# Recognition of a hemocytin domain by a nanobody

The F5/8 type C domain of Bombyx mori hemocytin presented a site where charged, polar and aliphatic groups lay side by side. Covering such a surface displaces water, so a binder must fit its shape while compensating for the hydrogen bonds that the water provided. Every structure and effect described here was computed rather than measured.

Target sequence: CTEPLGLIGELPLENIQVSSNSEEKDYLSINGNRGWKPLYNTPGWVMFDFTGPRNITGILTKGGNDGWVTSYKVLYTSDFETFNPVIDKDGKEKIFPANFDGIVSVTNEFHPPIRARYLKVLPQKWNKNIELRIEPIGC

Starting nanobody: EVQLLESGGGEVQPGGSLRLSCAASGFTFSKYAMSWYRQAPGKQREWVSVITRLGRTLYAESVKGRFTISRDNAKNTLYLQMSSLRAEDTAVYYCVRIVFPYSGGQGYYSEYWGQGTLVTVKP

The two are predicted to dock like this:
């Protein structure tokens, strides 16, 4: 259960929302030459609407030329009313380590997998600026 | 064994056109997103375009409106139609298969590369 669920996985651009700079959403593509950059680092987020529940097993990220995300948190929902955080083993909101440069990909896995329609990724820390390429992984 | 064989490169004048082809074998072509990359002399490889399994296309800003990626799943072939060529388009062009992590816990995003075909746009 490791198929691409984002832009490479055929998710239409209208099913992806971002905090700002929505005209450049296609730069979220994992194999492009740069990443998407919000107009403001705070707030910065991306949300995927899979149109129905999916089993989400992970997230693959890359940075870009002008920065990279070094950690993010994840929220999910199926009803778009209550967003649930991904929780670590101590019951606290999990902060995922992300990229260490603008080039090399990092994959974070969910254990257990998430079943949801909506997945929201919120950068917490970054080097220079938020710049993000991202593909959710699942089935 | 996975093979990706590019062809159709050559010399062309500015403003000219070329069509690149990539013959794929050793895998189920229709199940994969496919991409073109290029590498100009002395420069790093750069992404040009991707076509997804179901036919969505995305382009680097530098080639939007001039290049068209397409695929023929019956012939296991990826294409890049290039028009309005410029000197900066001179590069070796590579056909690339995109691979995402597989189930079972560990997998890595990876890319399988062809050997490339040279496109030279005369100054």
């Amino acid at each position: 259960c490791t198929e691409p669920l984002g832009l490479i996985g055929e998710l239409p651009l209208e099913n992806i929302q971002v905090s700002s700079n929505s005209e450049e959403k296609d730069y979220l593509s994992i194999n492009g030459n740069r990443g998407w950059k919000p107009l403001y680092n705070t707030p910065g987020w991306v949300m995927f609407d899979f149109t129905g529940p999916r089993n989400i097993t992970g997230i693959l990220t890359k940075g870009g030329n002008d920065g990279w995300v070094t950690s993010y948190k994840v929220l999910y929902t199926s009803d778009f009313e209550t967003f649930n955080p991904v929780i670590d083993k101590d019951g606290k909101e999990k902060i995922f380590p992300a990229n260490f440069d603008g080039i090399v990909s990092v994959t974070n896995e969910f254990h257990p997998p998430i079943r949801a329609r909506y997945l929201k990724v919120l950068p917490q820390k970054w080097n220079k600026n938020i710049e993000l390429r991202i593909e959710p992984i699942g089935c | 064994e996975v093979q990706l064989l590019e062809s159709g490169g050559g010399e062309v004048q500015p403003g000219g056109s070329l069509r690149l082809s990539c013959a794929a074998s050793g895998f189920t072509f229709s199940k994969y997103a496919m991409s073109w990359y290029r590498q100009a002399p002395g420069k790093q490889r750069e992404w040009v375009s991707v076509i997804t399994r179901l036919g969505r296309t995305l382009y680097a800003e530098s080639v939007k409106g001039r290049f068209t990626i397409s695929r023929d799943n019956a012939k296991n072939t990826l294409y890049l139609q290039m028009s309005s060529l410029r000197a900066e388009d001179t590069a070796v062009y590579y056909c690339v298969r995109i691979v995402f992590p597989y189930s079972g816990g560990q997998g890595y995003y990876s890319e399988y590369w062809g050997q490339g075909t040279l496109v030279t746009v005369k100054p």

Numbering ran sequentially along each chain, without an antibody scheme. Each trial edited the template, meaning the best design up to that point.

## Trial 1: L54R

Set against the template, L54R was predicted to bind equally poorly. Neither leucine nor arginine at this CDR2 position gave a reliable placement on the target.

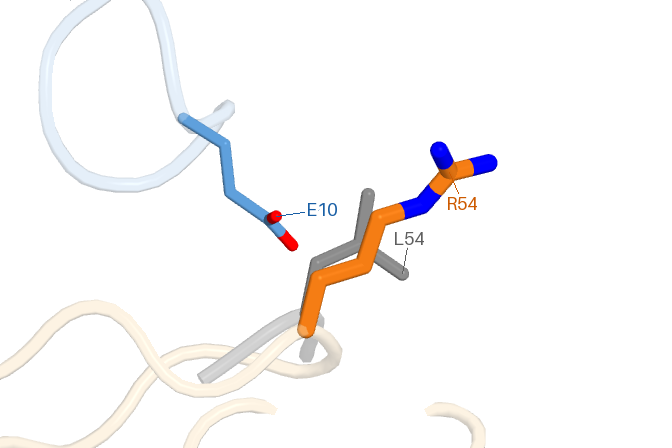
L54R beside target E10, with the old side chain gray, the new one orange and the target blue. In every panel, a dashed line is a polar contact in that particular model; the text counts only contacts that most of the models share.

## Trial 2: T52N

There was reason to expect that T52N left binding just as poor. Exchanging one small polar CDR2 residue for another produced no dependable complex.

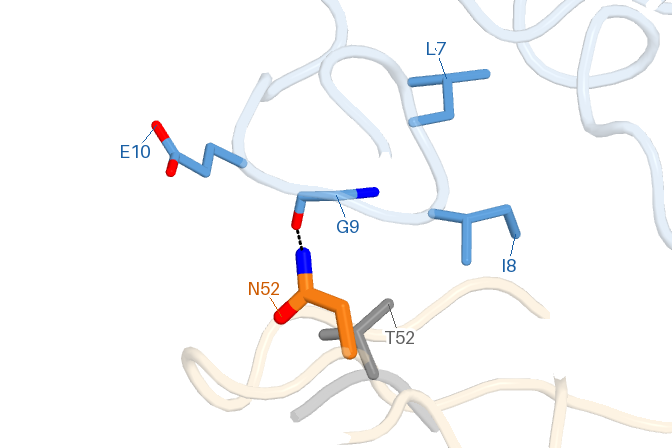
T52N with target L7, I8, G9 and E10.

## Trial 3: R53K

Given R53K, the variant was expected to roughly equal the template. CDR2 kept its positive charge, and the binding geometry stayed uncertain.

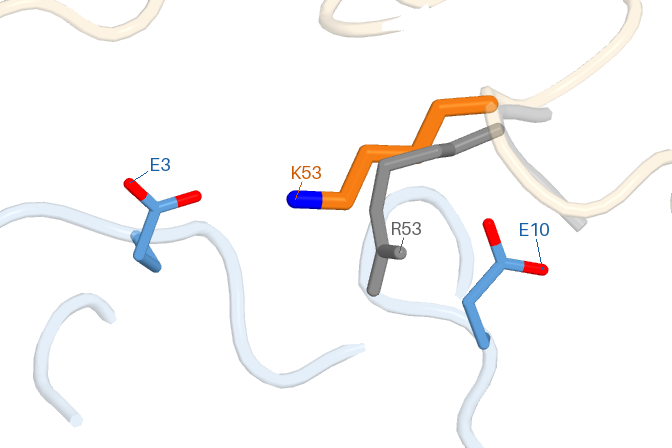
R53K with target E3 and E10.

## Trial 4: S103G

Should the binder carry S103G, its affinity was predicted to stay equally poor. Glycine allowed CDR3 more freedom, but no trustworthy contacts emerged.

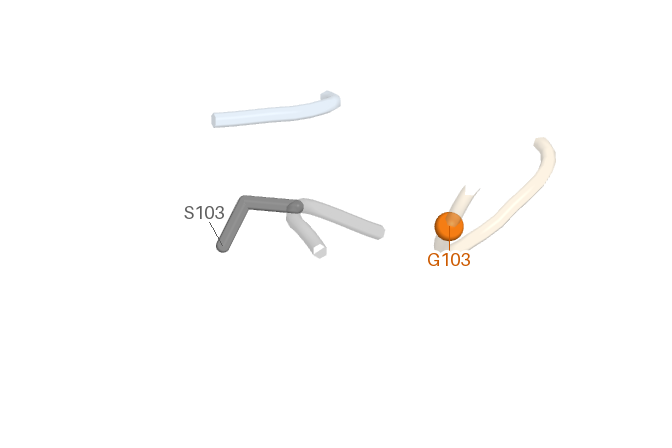
S103G, with the old binder laid onto the new pose and no target residue close enough to draw.

## Trial 5: L54N+I98N+Q106N

The L54N+I98N+Q106N variant was computed to leave the binder no better able to bind. With these asparagines in CDR2 and CDR3, its position on the target remained unresolved.

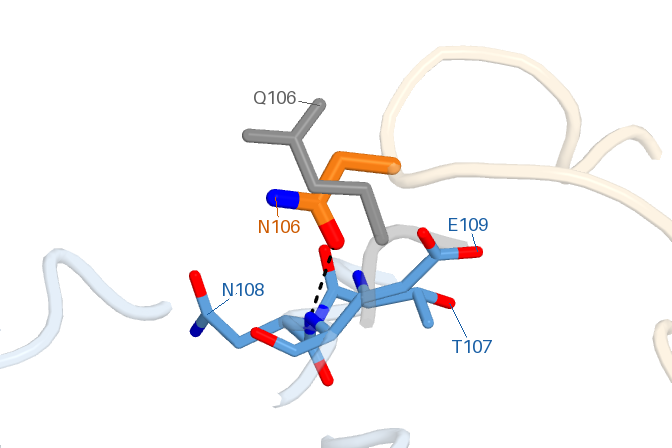
Q106N near target T107, N108 and E109, with the old binder superposed.

## Trial 6: R56N+L58N+S103L

The R56N+L58N+S103L form was modelled as gripping the target just as weakly. These CDR2 and CDR3 edits gave no convincing interface, and the starting design remained the template.

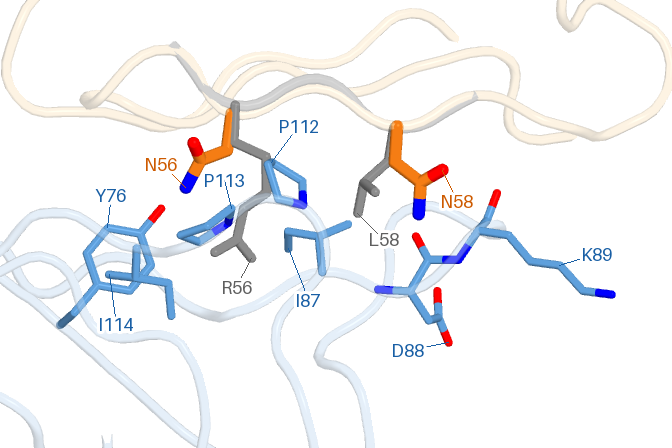
R56N+L58N near target Y76, I87 to K89 and P112 to I114, with the old binder superposed.

## Trial 7: Y32S+L54R+G107Y

Compared with the template, Y32S+L54R+G107Y was predicted to bind far better, and all three edits were carried forward. In CDR3, Y107 lay against target T2, T57, T107, E109 and I137, and hydrogen-bonded to T57 and the backbone of C1. Binder R54 met target E10 through packing and a backbone hydrogen bond, while S32 in CDR1 made no consistent contact.

A ring in place of glycine plausibly supplied an anchor, especially as L54R alone had not helped. The trial could not, however, apportion the credit.

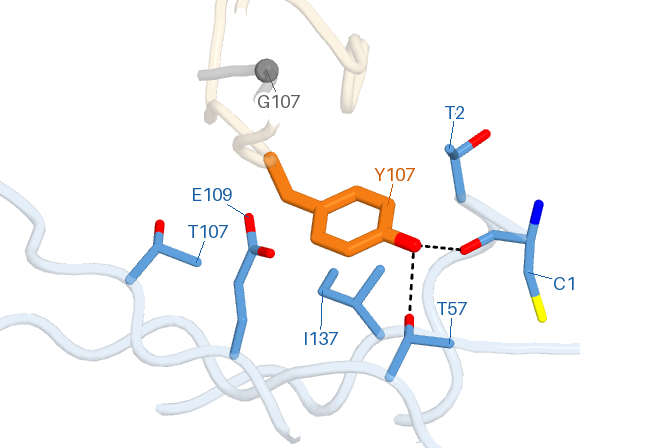
G107Y with target C1, T2, T57, T107, E109 and I137.

## Trial 8: Y107W

Y107W could be expected to strengthen binding, and it entered the template. Tryptophan gave up the hydrogen bonds to target C1 and T57, stayed against T2, T107, E109 and I137, and reached G58, I59 and L60. Binder F100 also gained contact with target T2 while leaving E135. The larger ring's nonpolar coverage apparently outweighed the loss of the tyrosine hydroxyl.

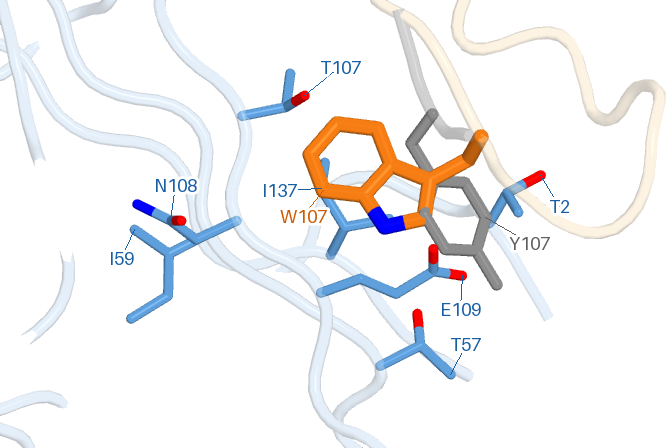
Y107W with target T2, T57, I59, T107, N108, E109 and I137.

## Trial 9: R54L

With R54L, the variant was expected to approximately match the template, which kept R54. Leucine preserved both the packing and the backbone hydrogen bond with target E10, suggesting that the charge contributed little in this setting.

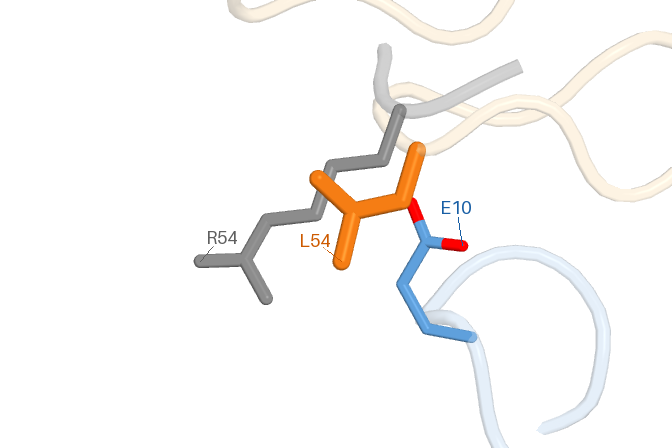
R54L with target E10.

## Trial 10: T52G

If the binder carried T52G, its affinity was predicted to rise, and the edit was retained. Threonine had rested against target I8 and E10 and hydrogen-bonded to E10, whereas glycine only grazed them.

The gains appeared among its CDR2 neighbours. R54 formed a salt bridge with target E10 and a hydrogen bond to the backbone of target G9, and binder G55 added a backbone hydrogen bond to E10. Removing the side chain probably let the loop settle around the glutamate.

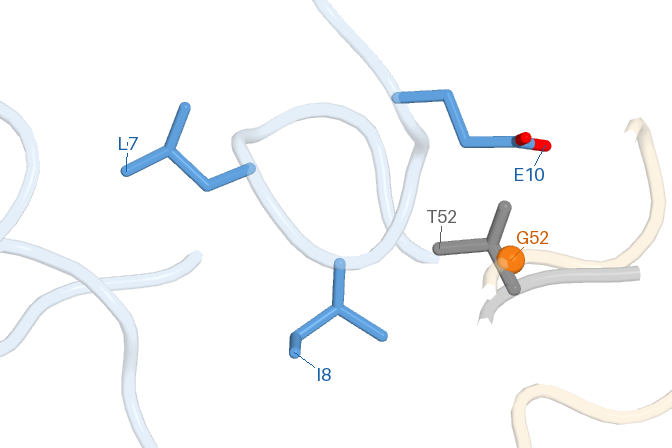
T52G with target L7, I8 and E10.

## Trial 11: Q106H

The Q106H variant was predicted to be about as able to bind, and was not adopted. In CDR3, glutamine had scarcely reached target E109, while histidine packed against it and formed a hydrogen bond. Binder W107, however, lost its backbone hydrogen bond to E109, and binder F100 left target L60, which may have cancelled the gain.

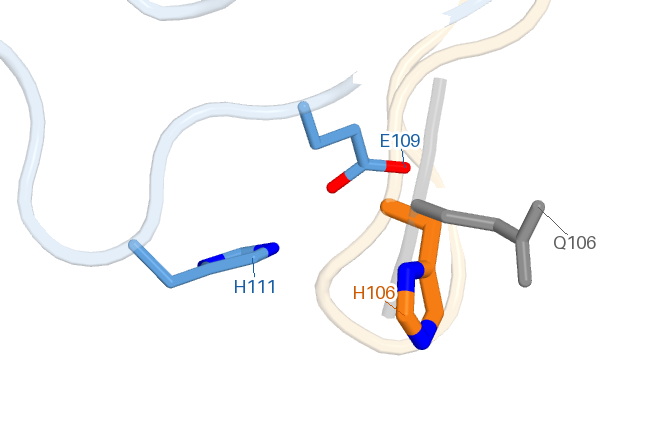
Q106H with target E109 and H111.

## Trial 12: W107S

The W107S form was modelled as holding the target far less tightly, so tryptophan stayed. Its ring had spanned target T2, G58, I59, L60, T107, E109 and I137, but serine merely brushed target S105. A small polar side chain presumably could not replace that buried surface.

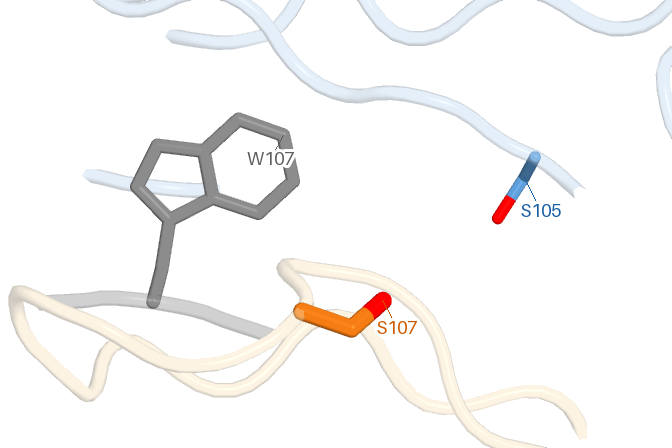
W107S near target S105, with the old binder superposed.

## Trial 13: R54L+Q106N+W107Y

Relative to the template, R54L+Q106N+W107Y was predicted to bind worse, and was set aside. L54 lacked the salt bridge to target E10 and the hydrogen bond to G9. Binder N106 made a backbone hydrogen bond to target E109, while Y107 regained its bonds to target C1 and T57 but lost G58, I59 and L60.

The decline agreed with the earlier preference for tryptophan, although the missing salt bridge or the asparagine could also have contributed.

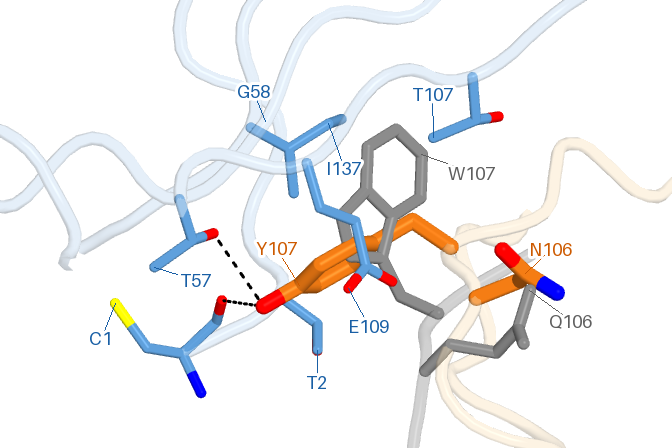
Q106N+W107Y with target C1, T2, T57, G58, T107, E109 and I137.

## Trial 14: G52N+R53N+R56N

There were grounds to expect that G52N+R53N+R56N weakened binding, and the template stood. N52 hydrogen-bonded to the backbone of target L7 and L11, previously the partners of binder R56. N53 shifted from target E10 to G9, and N56 met target P12 and the E10 backbone.

The unedited R54 lost its salt bridge and hydrogen bonds. The rearranged loop thus seemed to hold E10 less well, though no single edit could be blamed.

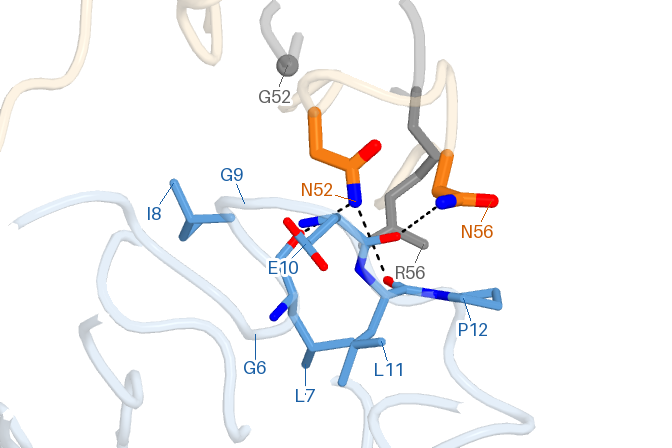
G52N+R56N with the target stretch from G6 to P12.

## Trial 15: Q106Y

Given Q106Y, the binder was expected to stay roughly level with the template, which was unchanged. Tyrosine, like glutamine, made only glancing contact with target E109, so its ring apparently found little to cover.

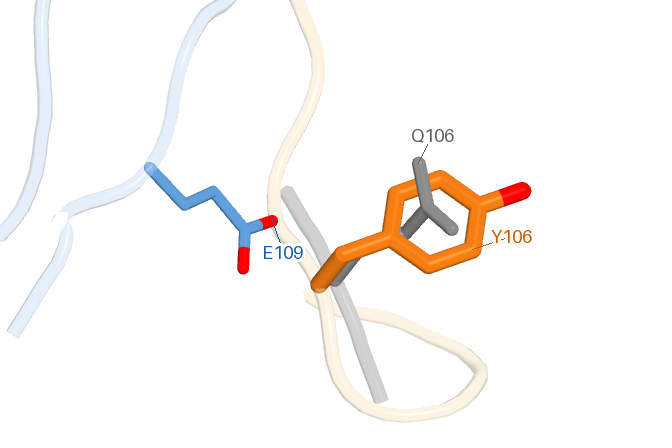
Q106Y with target E109.

## Trial 16: R56V

Should the binder carry R56V, its affinity was predicted to fall, and arginine was kept. Valine preserved the packing and backbone hydrogen bond with target E10, but lost the bonds to the backbone of L7 and L11. The salt bridge between framework K64 and target D26 also disappeared. Arginine's reach and hydrogen-bond donors likely suited the target's carbonyls, which a short hydrocarbon could not satisfy.

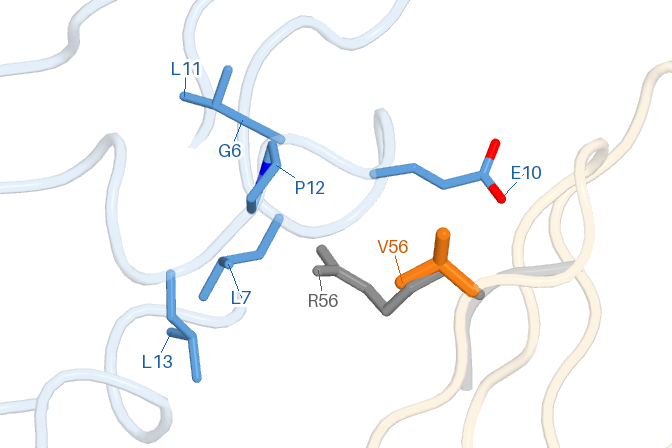
R56V with target G6, L7, E10, L11, P12 and L13.

## Trial 17: R53K

The R53K variant was computed to leave binding about as strong, and was not carried forward. Lysine kept the backbone hydrogen bond to target E10 and added a salt bridge to E3. The contacts did not explain why this brought no benefit, although exposed ion pairs often contribute little in water.

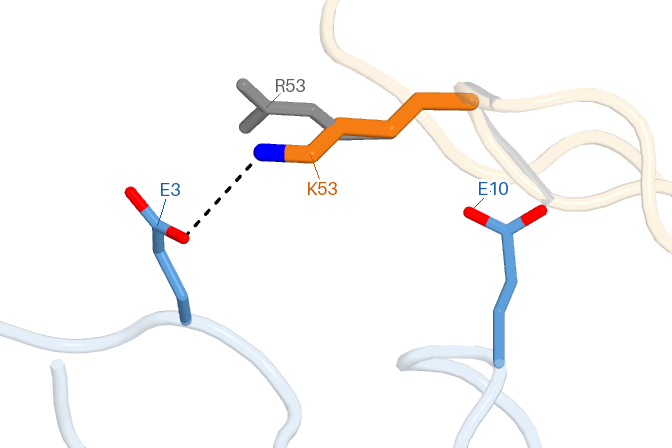
R53K with target E3 and E10.

## The resulting design

The best design carried Y32S+T52G+L54R+G107W. It had a confidently modelled interface and was predicted to bind far better than the start.

Final sequence: EVQLLESGGGEVQPGGSLRLSCAASGFTFSKSAMSWYRQAPGKQREWVSVIGRRGRTLYAESVKGRFTISRDNAKNTLYLQMSSLRAEDTAVYYCVRIVFPYSGGQWYYSEYWGQGTLVTVKP

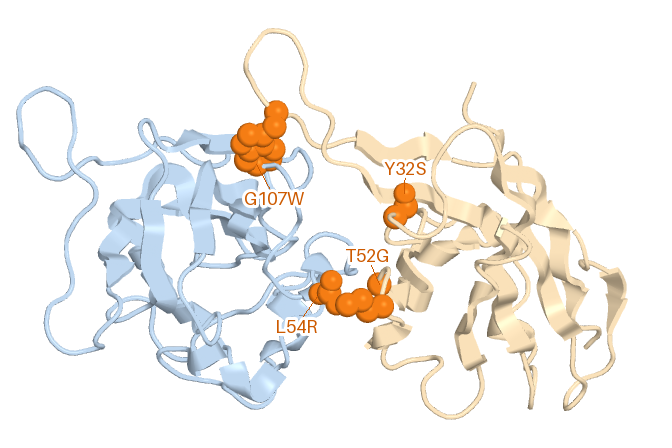
The whole complex, with the target pale blue, the binder pale orange and side chains that differ from the start as orange spheres.

## What the target asked of a binder

The predictions favored a large aromatic residue at binder position 107, covering the target surface around I59, L60 and I137. Tryptophan surpassed tyrosine, and serine was strongly disfavored. Binder F100 shared this surface, with Y102 and Y109 alongside.

In CDR2, they favored a loop closed around target E10, with glycine at 52 apparently making room and arginine at 56 reaching the target backbone. R54 supplied a salt bridge whose separate value was not established. Binder S35, Y37, W47 and I98 met target N31, and binder K64 paired with target D26, but none was tested alone.

The predictions argued against shrinking residue 107, placing valine at 56, or introducing asparagines together at 52, 53 and 56. Lysine at 53 and histidine or tyrosine at 106 were tolerated, but offered no expected gain even where they added a contact.